Student: The target is a type II toxin-antitoxin system death-on-curing family toxin from a Rhodothermaceae bacterium.

Target sequence: MITRDHYRVELRDALRANQLAVGAKSRVLRESDLLSALGRPYHGYHESIYEKAAALVHAIIFNHAFFDGNKRTALYLVELLLKKSGYKLLGSDAEIYQNFCFVAAGKLSYEGLKEWLESIIVPLD

Starting antibody Fv, numbered sequentially along each chain: VH: EVQLVESGGGLVQPGGSLRLSCAASGFTIDDYAIHWVRQAPGKGLEWVGAIRLSRDTTNYADSVKGRFTISADTSKNTAYLQMNSLRAEDTAVYYCARYNFLFDDADSAYWGQGTLVTVSS VL: DIQMTQSPSSLSASVGDRVTITCRASQVLINSLAWYQQKPGKAPKLLIYAANKLQSGVPSRFSGSGSGTDFTLTISSLQPEDFATYYCQQYYSYPYTFGQGTKVEIK

A model of the two together, with the target as the first chain:
């Protein structure tokens, strides 16, 4: 599958990101959930960088793909997706953390997450 | 034993320039936003700006935009505040700080001891 | 930008008194609010983050409450070492902003 302008986050990226997040405690909780989350941006109609970023973050956090560190892992992965696709993430750490917590609690939908990401994702200079 | 140590303060004339350093130890500056906060003599706290290296972003207060630049050198684990076109109202103690709100850590915000900048003719 | 309005600007109280300081944001923060204590010649010290979470090592007589736009720092029984200036700070969005401070003086 060819994605036109956007980097495709791979399993090795996710495993390394979780290792960075929690060190020796790094562990996939359910491999099928992780693979589903990583594939989510490239299923269906996620064309824009905002749609792909939202799909990735929502799936990693909400599906609880790792035993621990899912929010931190999602951040590392979306930063990787954005950087390699020619974008960067604005916003303070607290703003990002609060939105990710809302995703984890089921209080921020994919659509809400996408709208917020549209306000803080900008092209690299 | 997280530490932040500011240096580079001093006396400078209006219109001059000065570079402050924030040397970090006990953590890697790639992992956190590093903030500059200042306090004029007898006044309250004013946020100056921040750098987030992992996202390649800088942000500034309107009062310093276009005059101040925040940068970092990861090999020295040090952030910098370059201050140009200095004015008398920039006279303050300048602090660097690390906030840790991202990872559910119980870590406090860490502040350096501050370095005094005096802008006077 | 989000303005933070702190009240009162100063107060005097006796040891053992309950002290309440308020802070109002010009926009909704949810809970991205911190409280700091600053003593003369020292850097600020974090007391409360996320509106109501006590920082490690801070005495339990300090507490925070509120959400949205209206926030309160409470010192349940003022001690001599609590003489200081207190600041609220929003950290929801850049630029970060502080309240103007509340000086607490011990009678």
């Amino acid at each position: 599958m060819i994605t036109r302008d956007h980097y495709r986050v791979e399993l090795r990226d996710a495993l390394r990101a979780n290792q960075l997040a929690v060190g020796a405690k790094s562990r996939v909780l359910r491999e099928s959930d992780l693979l589903s989350a990583l594939g989510r941006p490239y299923h269906g109609y996620h064309e824009s960088i905002y749609e792909k970023a939202a799909a990735l973050v929502h799936a990693i956090i909400f599906n609880h793909a790792f035993f621990d560190g899912n929010k931190r892992t999602a951040l590392y992965l979306v930063e990787l997706l954005l950087k390699k696709s020619g974008y960067k993430l604005l916003g303070s750490d607290a703003e990002i953390y609060q939105n990710f917590c809302f995703v984890a609690a089921g209080k921020l939908s994919y659509e809400g997450l996408k709208e917020w990401l549209e306000s803080i994702i900008v092209p690299l200079d | 034993e997280v530490q932040l140590v500011e240096s580079g303060g001093g006396l400078v004339q209006p219109g001059g320039s000065l570079r402050l350093s924030c040397a970090a130890s006990g953590f890697t500056i790639d992992d956190y936003a590093i903030h500059w906060v200042r306090q004029a003599p007898g006044k309250g706290l004013e946020w100056v700006g921040a750098i987030r290296l992992s996202r390649d972003t800088t942000n500034y207060a309107d009062s310093v935009k276009g005059r101040f630049t925040i940068s970092a050198d990861t090999s020295k684990n040090t952030a910098y505040l370059q201050m140009n076109s200095l004015r008398a109202e920039d006279t303050a103690v300048y602090y660097c700080a690390r906030y840790n709100f991202l990872f559910d850590d119980a870590d406090s915000a860490y502040w350096g001891q501050g370095t005094l900048v005096t802008v006077s003719s | 930008d989000i303005q933070m309005t702190q009240s009162p600007s100063s107060l005097s109280a006796s040891v053992g008194d309950r002290v309440t300081i308020t802070c109002r944001a010009s926009q909704v923060l949810i809970n991205s609010l911190a409280w700091y204590q600053q003593k003369p010649g020292k850097a600020p010290k974090l007391l409360i983050y996320a509106a109501n979470k006590l920082q490690s090592g801070v005495p339990s007589r300090f507490s925070g409450s509120g959400s949205g736009t209206d926030f309160t720092l409470t010192i349940s029984s003022l001690q001599p070492e609590d003489f200081a200036t207190y600041y609220c700070q929003q950290y929801y969005s850049y630029p970060y902003t502080f309240g103007q401070g509340t000086k607490v003086e011990i009678k």

Tutor: All structures and binding effects here are computed, not measured.

Student: VH Phe101, in CDR-H3, only grazes target Ala94 and Tyr97. How does Phe101Ile affect binding?

Tutor: Predicted binding is essentially unaltered. Isoleucine grazes the same residues, and although VH Phe103 picks up target Leu75 and Phe100, the starting design stays.

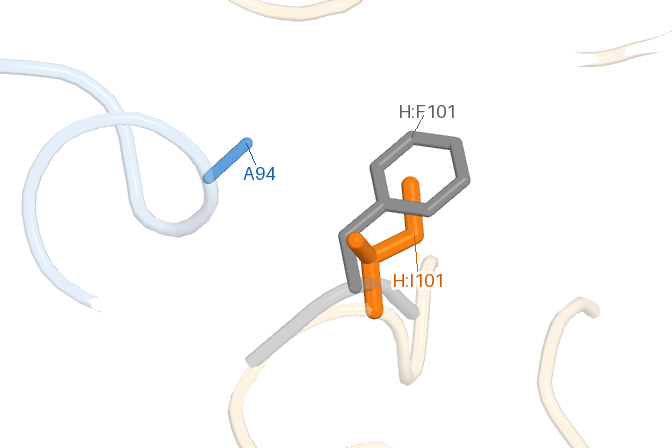
VH Phe101Ile near target Ala94, with the old side chain gray, the new one orange and target residues blue. The close-ups each come from a single predicted structure, whose polar contacts are dashed; the discussion ignores those that don't recur across predictions.

Student: VH Arg55, in CDR-H2, packs against target Glu79, Leu89 and Ile96 and forms salt bridges with Glu79 and Asp93. Is Arg55Val expected to increase affinity?

Tutor: No, a large decrease is expected, and no reliable pose emerges. Short, uncharged valine presumably cannot replace arginine's reach toward those carboxylates.

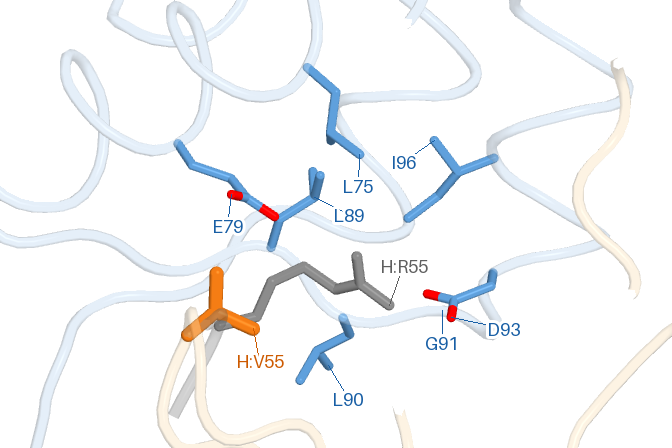
VH Arg55Val, laid onto the earlier pose, near target Glu79, Leu89, Asp93 and Ile96.

Student: What is the likely outcome of VH Phe101Tyr, at that lightly touching CDR-H3 position?

Tutor: It is likely comparable to the start, which we keep. Tyrosine packs against target Asp93 while VH Leu102 loses that contact, so the two may cancel.

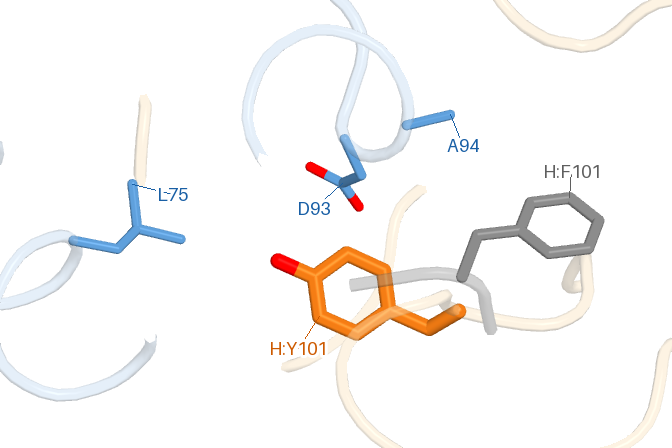
VH Phe101Tyr with target Leu75, Asp93 and Ala94.

Student: VL Tyr92, in CDR-L3, lies against target Glu95 and Gln98 and makes a backbone hydrogen bond with target Ser92. Does Tyr92Ser gain or lose affinity?

Tutor: Neither, by prediction, so it is not kept. The ring's packing goes and nearby contacts shift, but the backbone bond survives, suggesting the ring is dispensable.

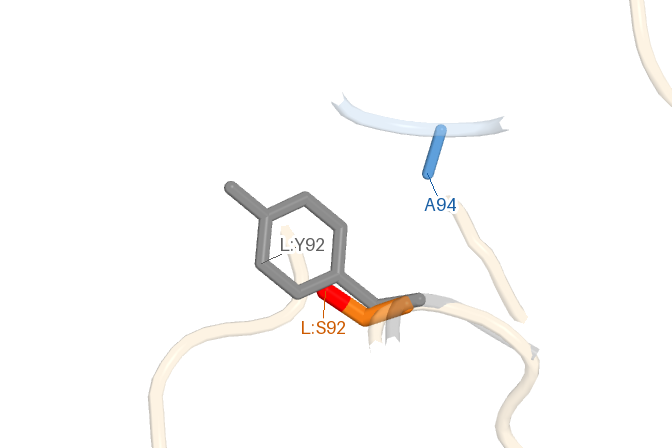
VL Tyr92Ser near target Ala94, with the old binder laid onto the new pose.

Student: How does VH Phe101Gln affect binding, replacing the ring that skims target Ala94 and Tyr97?

Tutor: Predicted binding improves, making this the best design so far. Glutamine has no steady target contact. VH Phe103 gains target Leu75, but it did so with Phe101Ile too, so the contacts don't explain the improvement.

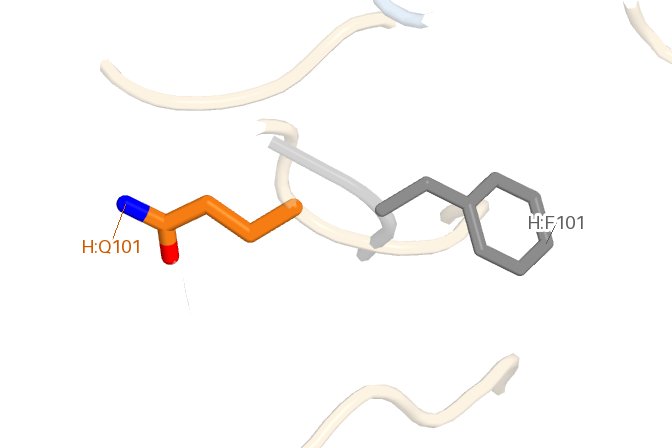
VH Phe101Gln, with the old binder laid onto the new pose and no target residue close enough to draw.

Student: VH Thr57 rests on target Lys88, and VL Tyr91 on target Ala94. Is VH Thr57Met + VL Tyr91Phe expected to raise affinity?

Tutor: No, a large drop is expected, with no dependable pose. The longer methionine may crowd the target's strand, or the tyrosine hydroxyl may matter; this trial cannot separate them.

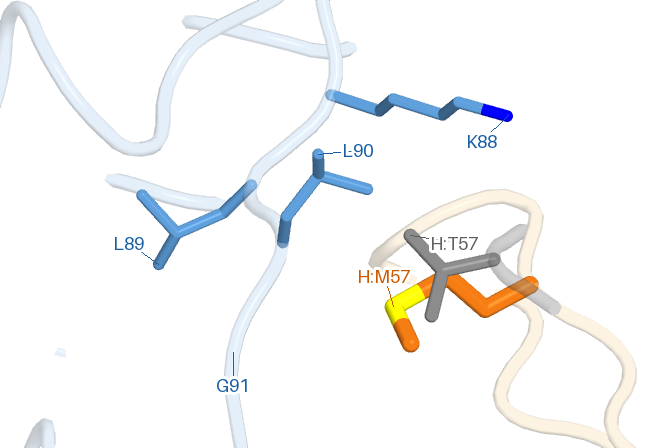
VH Thr57Met with target Lys88, Leu89, Leu90 and Gly91.

Student: VH Arg55 bridges target Glu79 and Asp93, while VL Tyr94 packs against target Ser92. What should we expect from VH Arg55Asn + VL Tyr94Asn?

Tutor: Binding is likely far weaker than in the best design so far, and the pose is uncertain. Losing arginine's charge could suffice, judging by Arg55Val, though the lost ring may contribute.

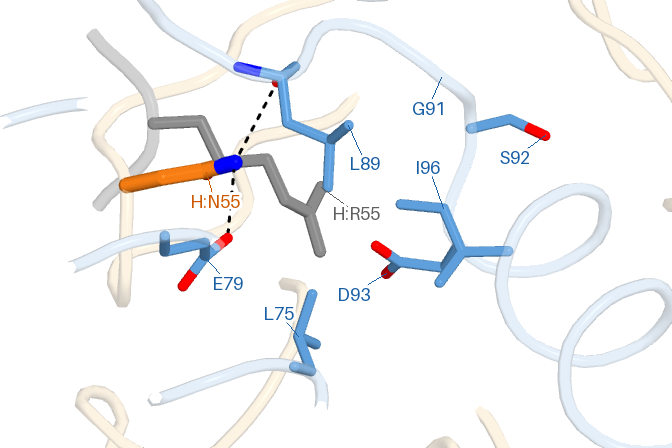
VH Arg55Asn with target Glu79, Leu89, Asp93 and Ile96.

Student: VH Ser54 brushes target Glu79, and VL Ser32 hydrogen-bonds to target Gln98. Does VH Ser54Asp + VL Ser32Asp gain or lose affinity?

Tutor: It loses heavily in the prediction and has no trustworthy pose. Both changes bring negative charge toward an acidic surface, so repulsion is plausible, especially beside Glu79.

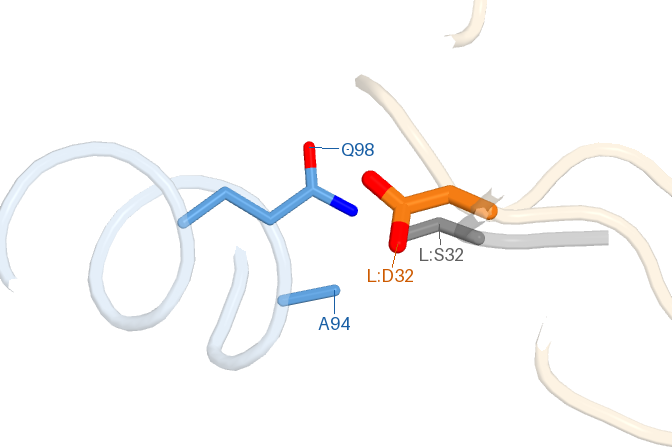
VL Ser32Asp, laid onto the earlier pose, near target Ala94 and Gln98.

Student: How about VL Ser32Asn + VL Tyr94His, changing the residues that meet target Gln98 and Ser92, respectively?

Tutor: Predicted binding suffers greatly, and the complex cannot be placed reliably. Neither change adds a negative charge, so perhaps position 32 needs a small residue, or 94 needs tyrosine.

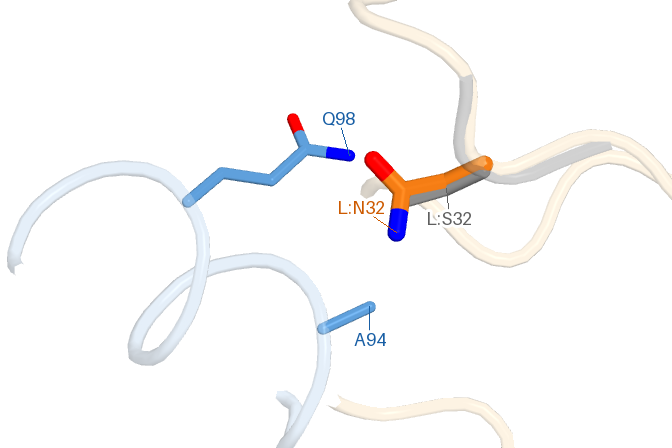
VL Ser32Asn, laid onto the earlier pose, near target Ala94 and Gln98.

Student: VH Leu102 contacts target Asp93, and VL Ile30, in CDR-L1, contacts target Gln98 and Phe102. Is VH Leu102Gly + VL Ile30Tyr expected to increase affinity?

Tutor: Yes, an increase is expected, and both are carried forward. Tyrosine keeps isoleucine's partners, glycine hardly touches Asp93, and VH Phe103 gains target Ile96, though VL Ser32 loses its hydrogen bond. The aromatic ring may suit target Phe102, or glycine may let CDR-H3 settle closer.

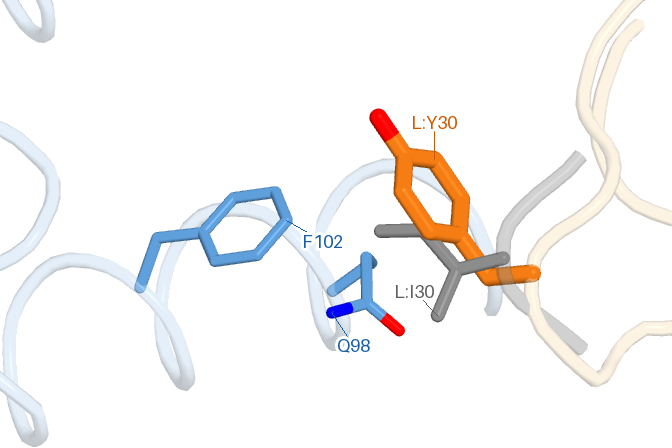
VL Ile30Tyr with target Gln98 and Phe102.

Student: VH Phe103 now nestles among target Lys71, Arg72, Leu75, Ile96, Tyr97 and Phe100. What is the likely outcome of Phe103Asn?

Tutor: Binding is likely impaired. Asparagine only skims Tyr97, and VH Asp104 switches its salt bridge from Arg72 to Lys71. A small polar side chain probably leaves this largely hydrophobic pocket between helices unfilled.

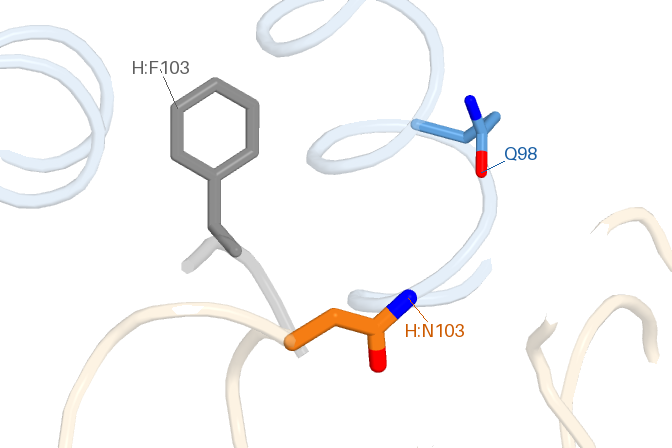
VH Phe103Asn near target Gln98, with the old binder laid onto the new pose.

Student: VH Asp104 forms a salt bridge with target Arg72 and touches target Tyr97. Does Asp104Leu gain or lose affinity?

Tutor: Neither is predicted, so aspartate stays. Leucine packs against Arg72, which may make up for the lost salt bridge.

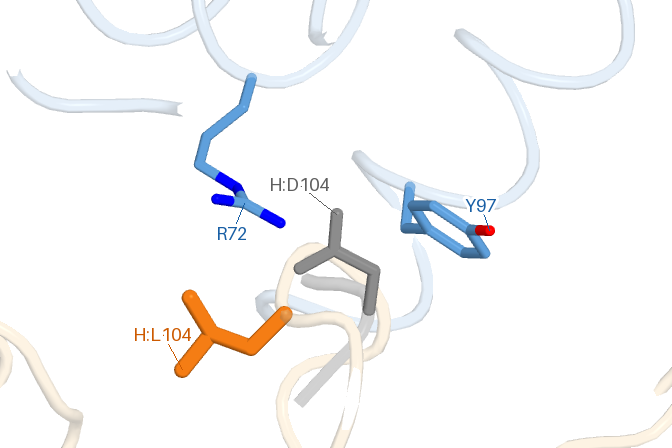
VH Asp104Leu with target Arg72 and Tyr97.

Student: VL Ser32 now just grazes target Ala94, and VL Tyr96 rests on target Ser92. How does VL Ser32Asp + VL Tyr96Arg affect binding?

Tutor: Predicted binding suffers badly, with no credible pose. Every pair replacing Ser32 has fared this way, which casts suspicion on that change, but arginine may also fit poorly at 96.

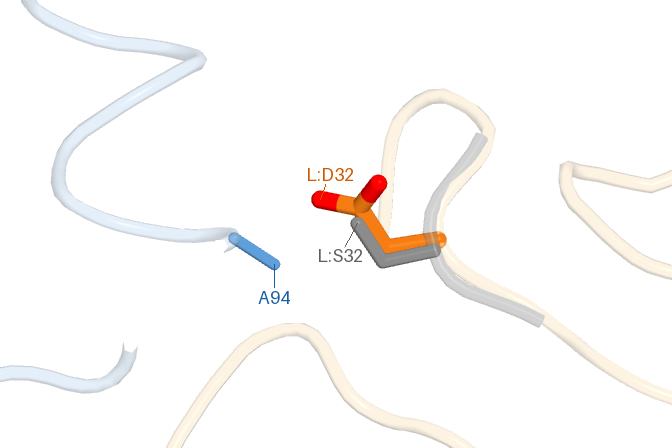
VL Ser32Asp, laid onto the earlier pose, near target Ala94.

Student: VH Asn100 has no steady target contact, and VL Ser93 lightly touches target Ser92 and Glu95. Is VH Asn100Pro + VL Ser93Arg expected to increase affinity?

Tutor: Yes, an increase is expected, giving a new best design so far. Arginine packs against Glu95 and forms a salt bridge with it, a plausible source of the gain. Proline makes no steady contact but could help by stiffening CDR-H3.

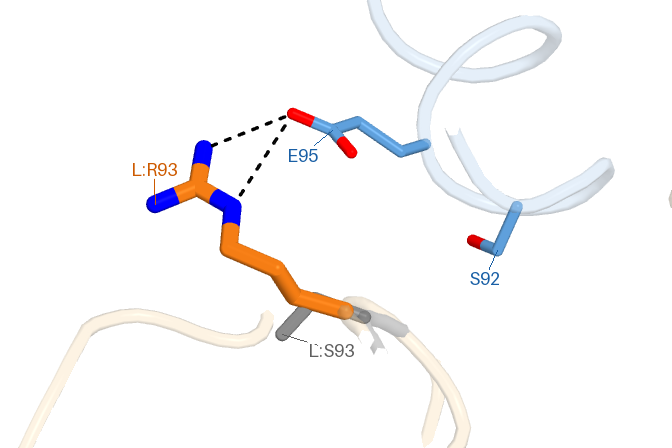
VL Ser93Arg with target Ser92 and Glu95.

Student: VH Gly102 skims target Tyr97, while VL Arg93 pairs with target Glu95. What should we expect from VH Gly102Leu + VL Arg93Asp?

Tutor: Binding is likely far weaker. Leucine packs against target Ala94 and Tyr97, but VH Gln101 loses a contact with target Asp93, and the new aspartate sits close to Glu95. Trading attraction for repulsion probably hurts, though leucine may share the blame.

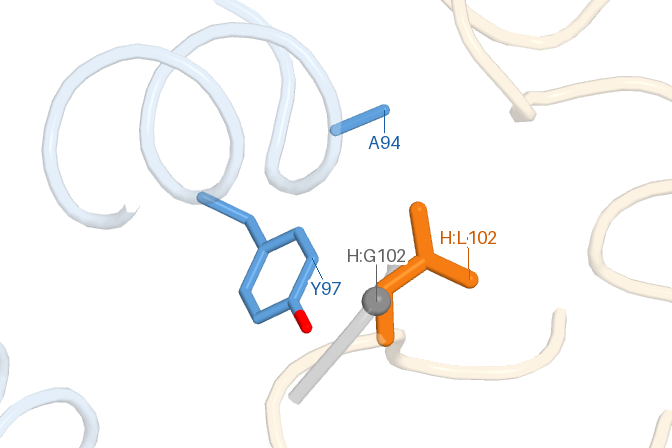
VH Gly102Leu with target Ala94 and Tyr97.

Student: VH Asp104 now hardly touches target Arg72, and VL Tyr96 still meets target Ser92. Does VH Asp104Gln + VL Tyr96Trp gain or lose affinity?

Tutor: Neither, by prediction, so both are left out. Glutamine packs against Arg72, while tryptophan has no steady target contact. Both positions may be tolerant, or the effects may cancel.

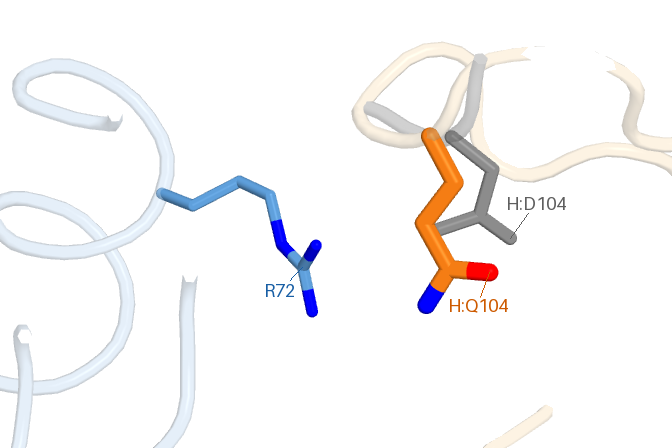
VH Asp104Gln with target Arg72.

Student: Which design is best overall?

Tutor: The one carrying VH Asn100Pro + Phe101Gln + Leu102Gly and VL Ile30Tyr + Ser93Arg. It is predicted to bind far better than the start, with a confidently modelled interface.

Final sequences: VH: EVQLVESGGGLVQPGGSLRLSCAASGFTIDDYAIHWVRQAPGKGLEWVGAIRLSRDTTNYADSVKGRFTISADTSKNTAYLQMNSLRAEDTAVYYCARYPQGFDDADSAYWGQGTLVTVSS VL: DIQMTQSPSSLSASVGDRVTITCRASQVLYNSLAWYQQKPGKAPKLLIYAANKLQSGVPSRFSGSGSGTDFTLTISSLQPEDFATYYCQQYYRYPYTFGQGTKVEIK

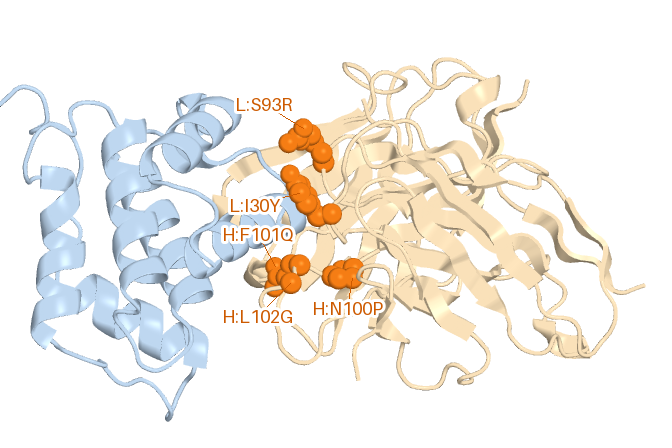
The whole final complex, with the target pale blue, the binder pale orange and side chains differing from the start as orange spheres.

Student: What does this target want from a binder?

Tutor: The predictions favor positive charge facing its acidic residues: VH Arg55 at target Glu79 and Asp93, VH Arg52 at Asp93, and VL Arg93 at Glu95. They also favor a large hydrophobic ring, VH Phe103, in the pocket around target Leu75, Ile96, Tyr97 and Phe100. The evidence is most direct for Arg55 and Phe103, each changed alone.

Glutamine is favored at VH 101. VH Pro100, VH Gly102 and VL Tyr30, the last against target Phe102, belong to favorable pairs, so their individual value is unknown. VH 104 and the VL 92 side chain look tolerant.

The predictions argue against removing VH Arg55 or Phe103, or placing aspartate near target Glu79 or Glu95. They also suggest keeping VH Thr57 and VL Ser32, Tyr91 and Tyr94, though those were only replaced in paired changes.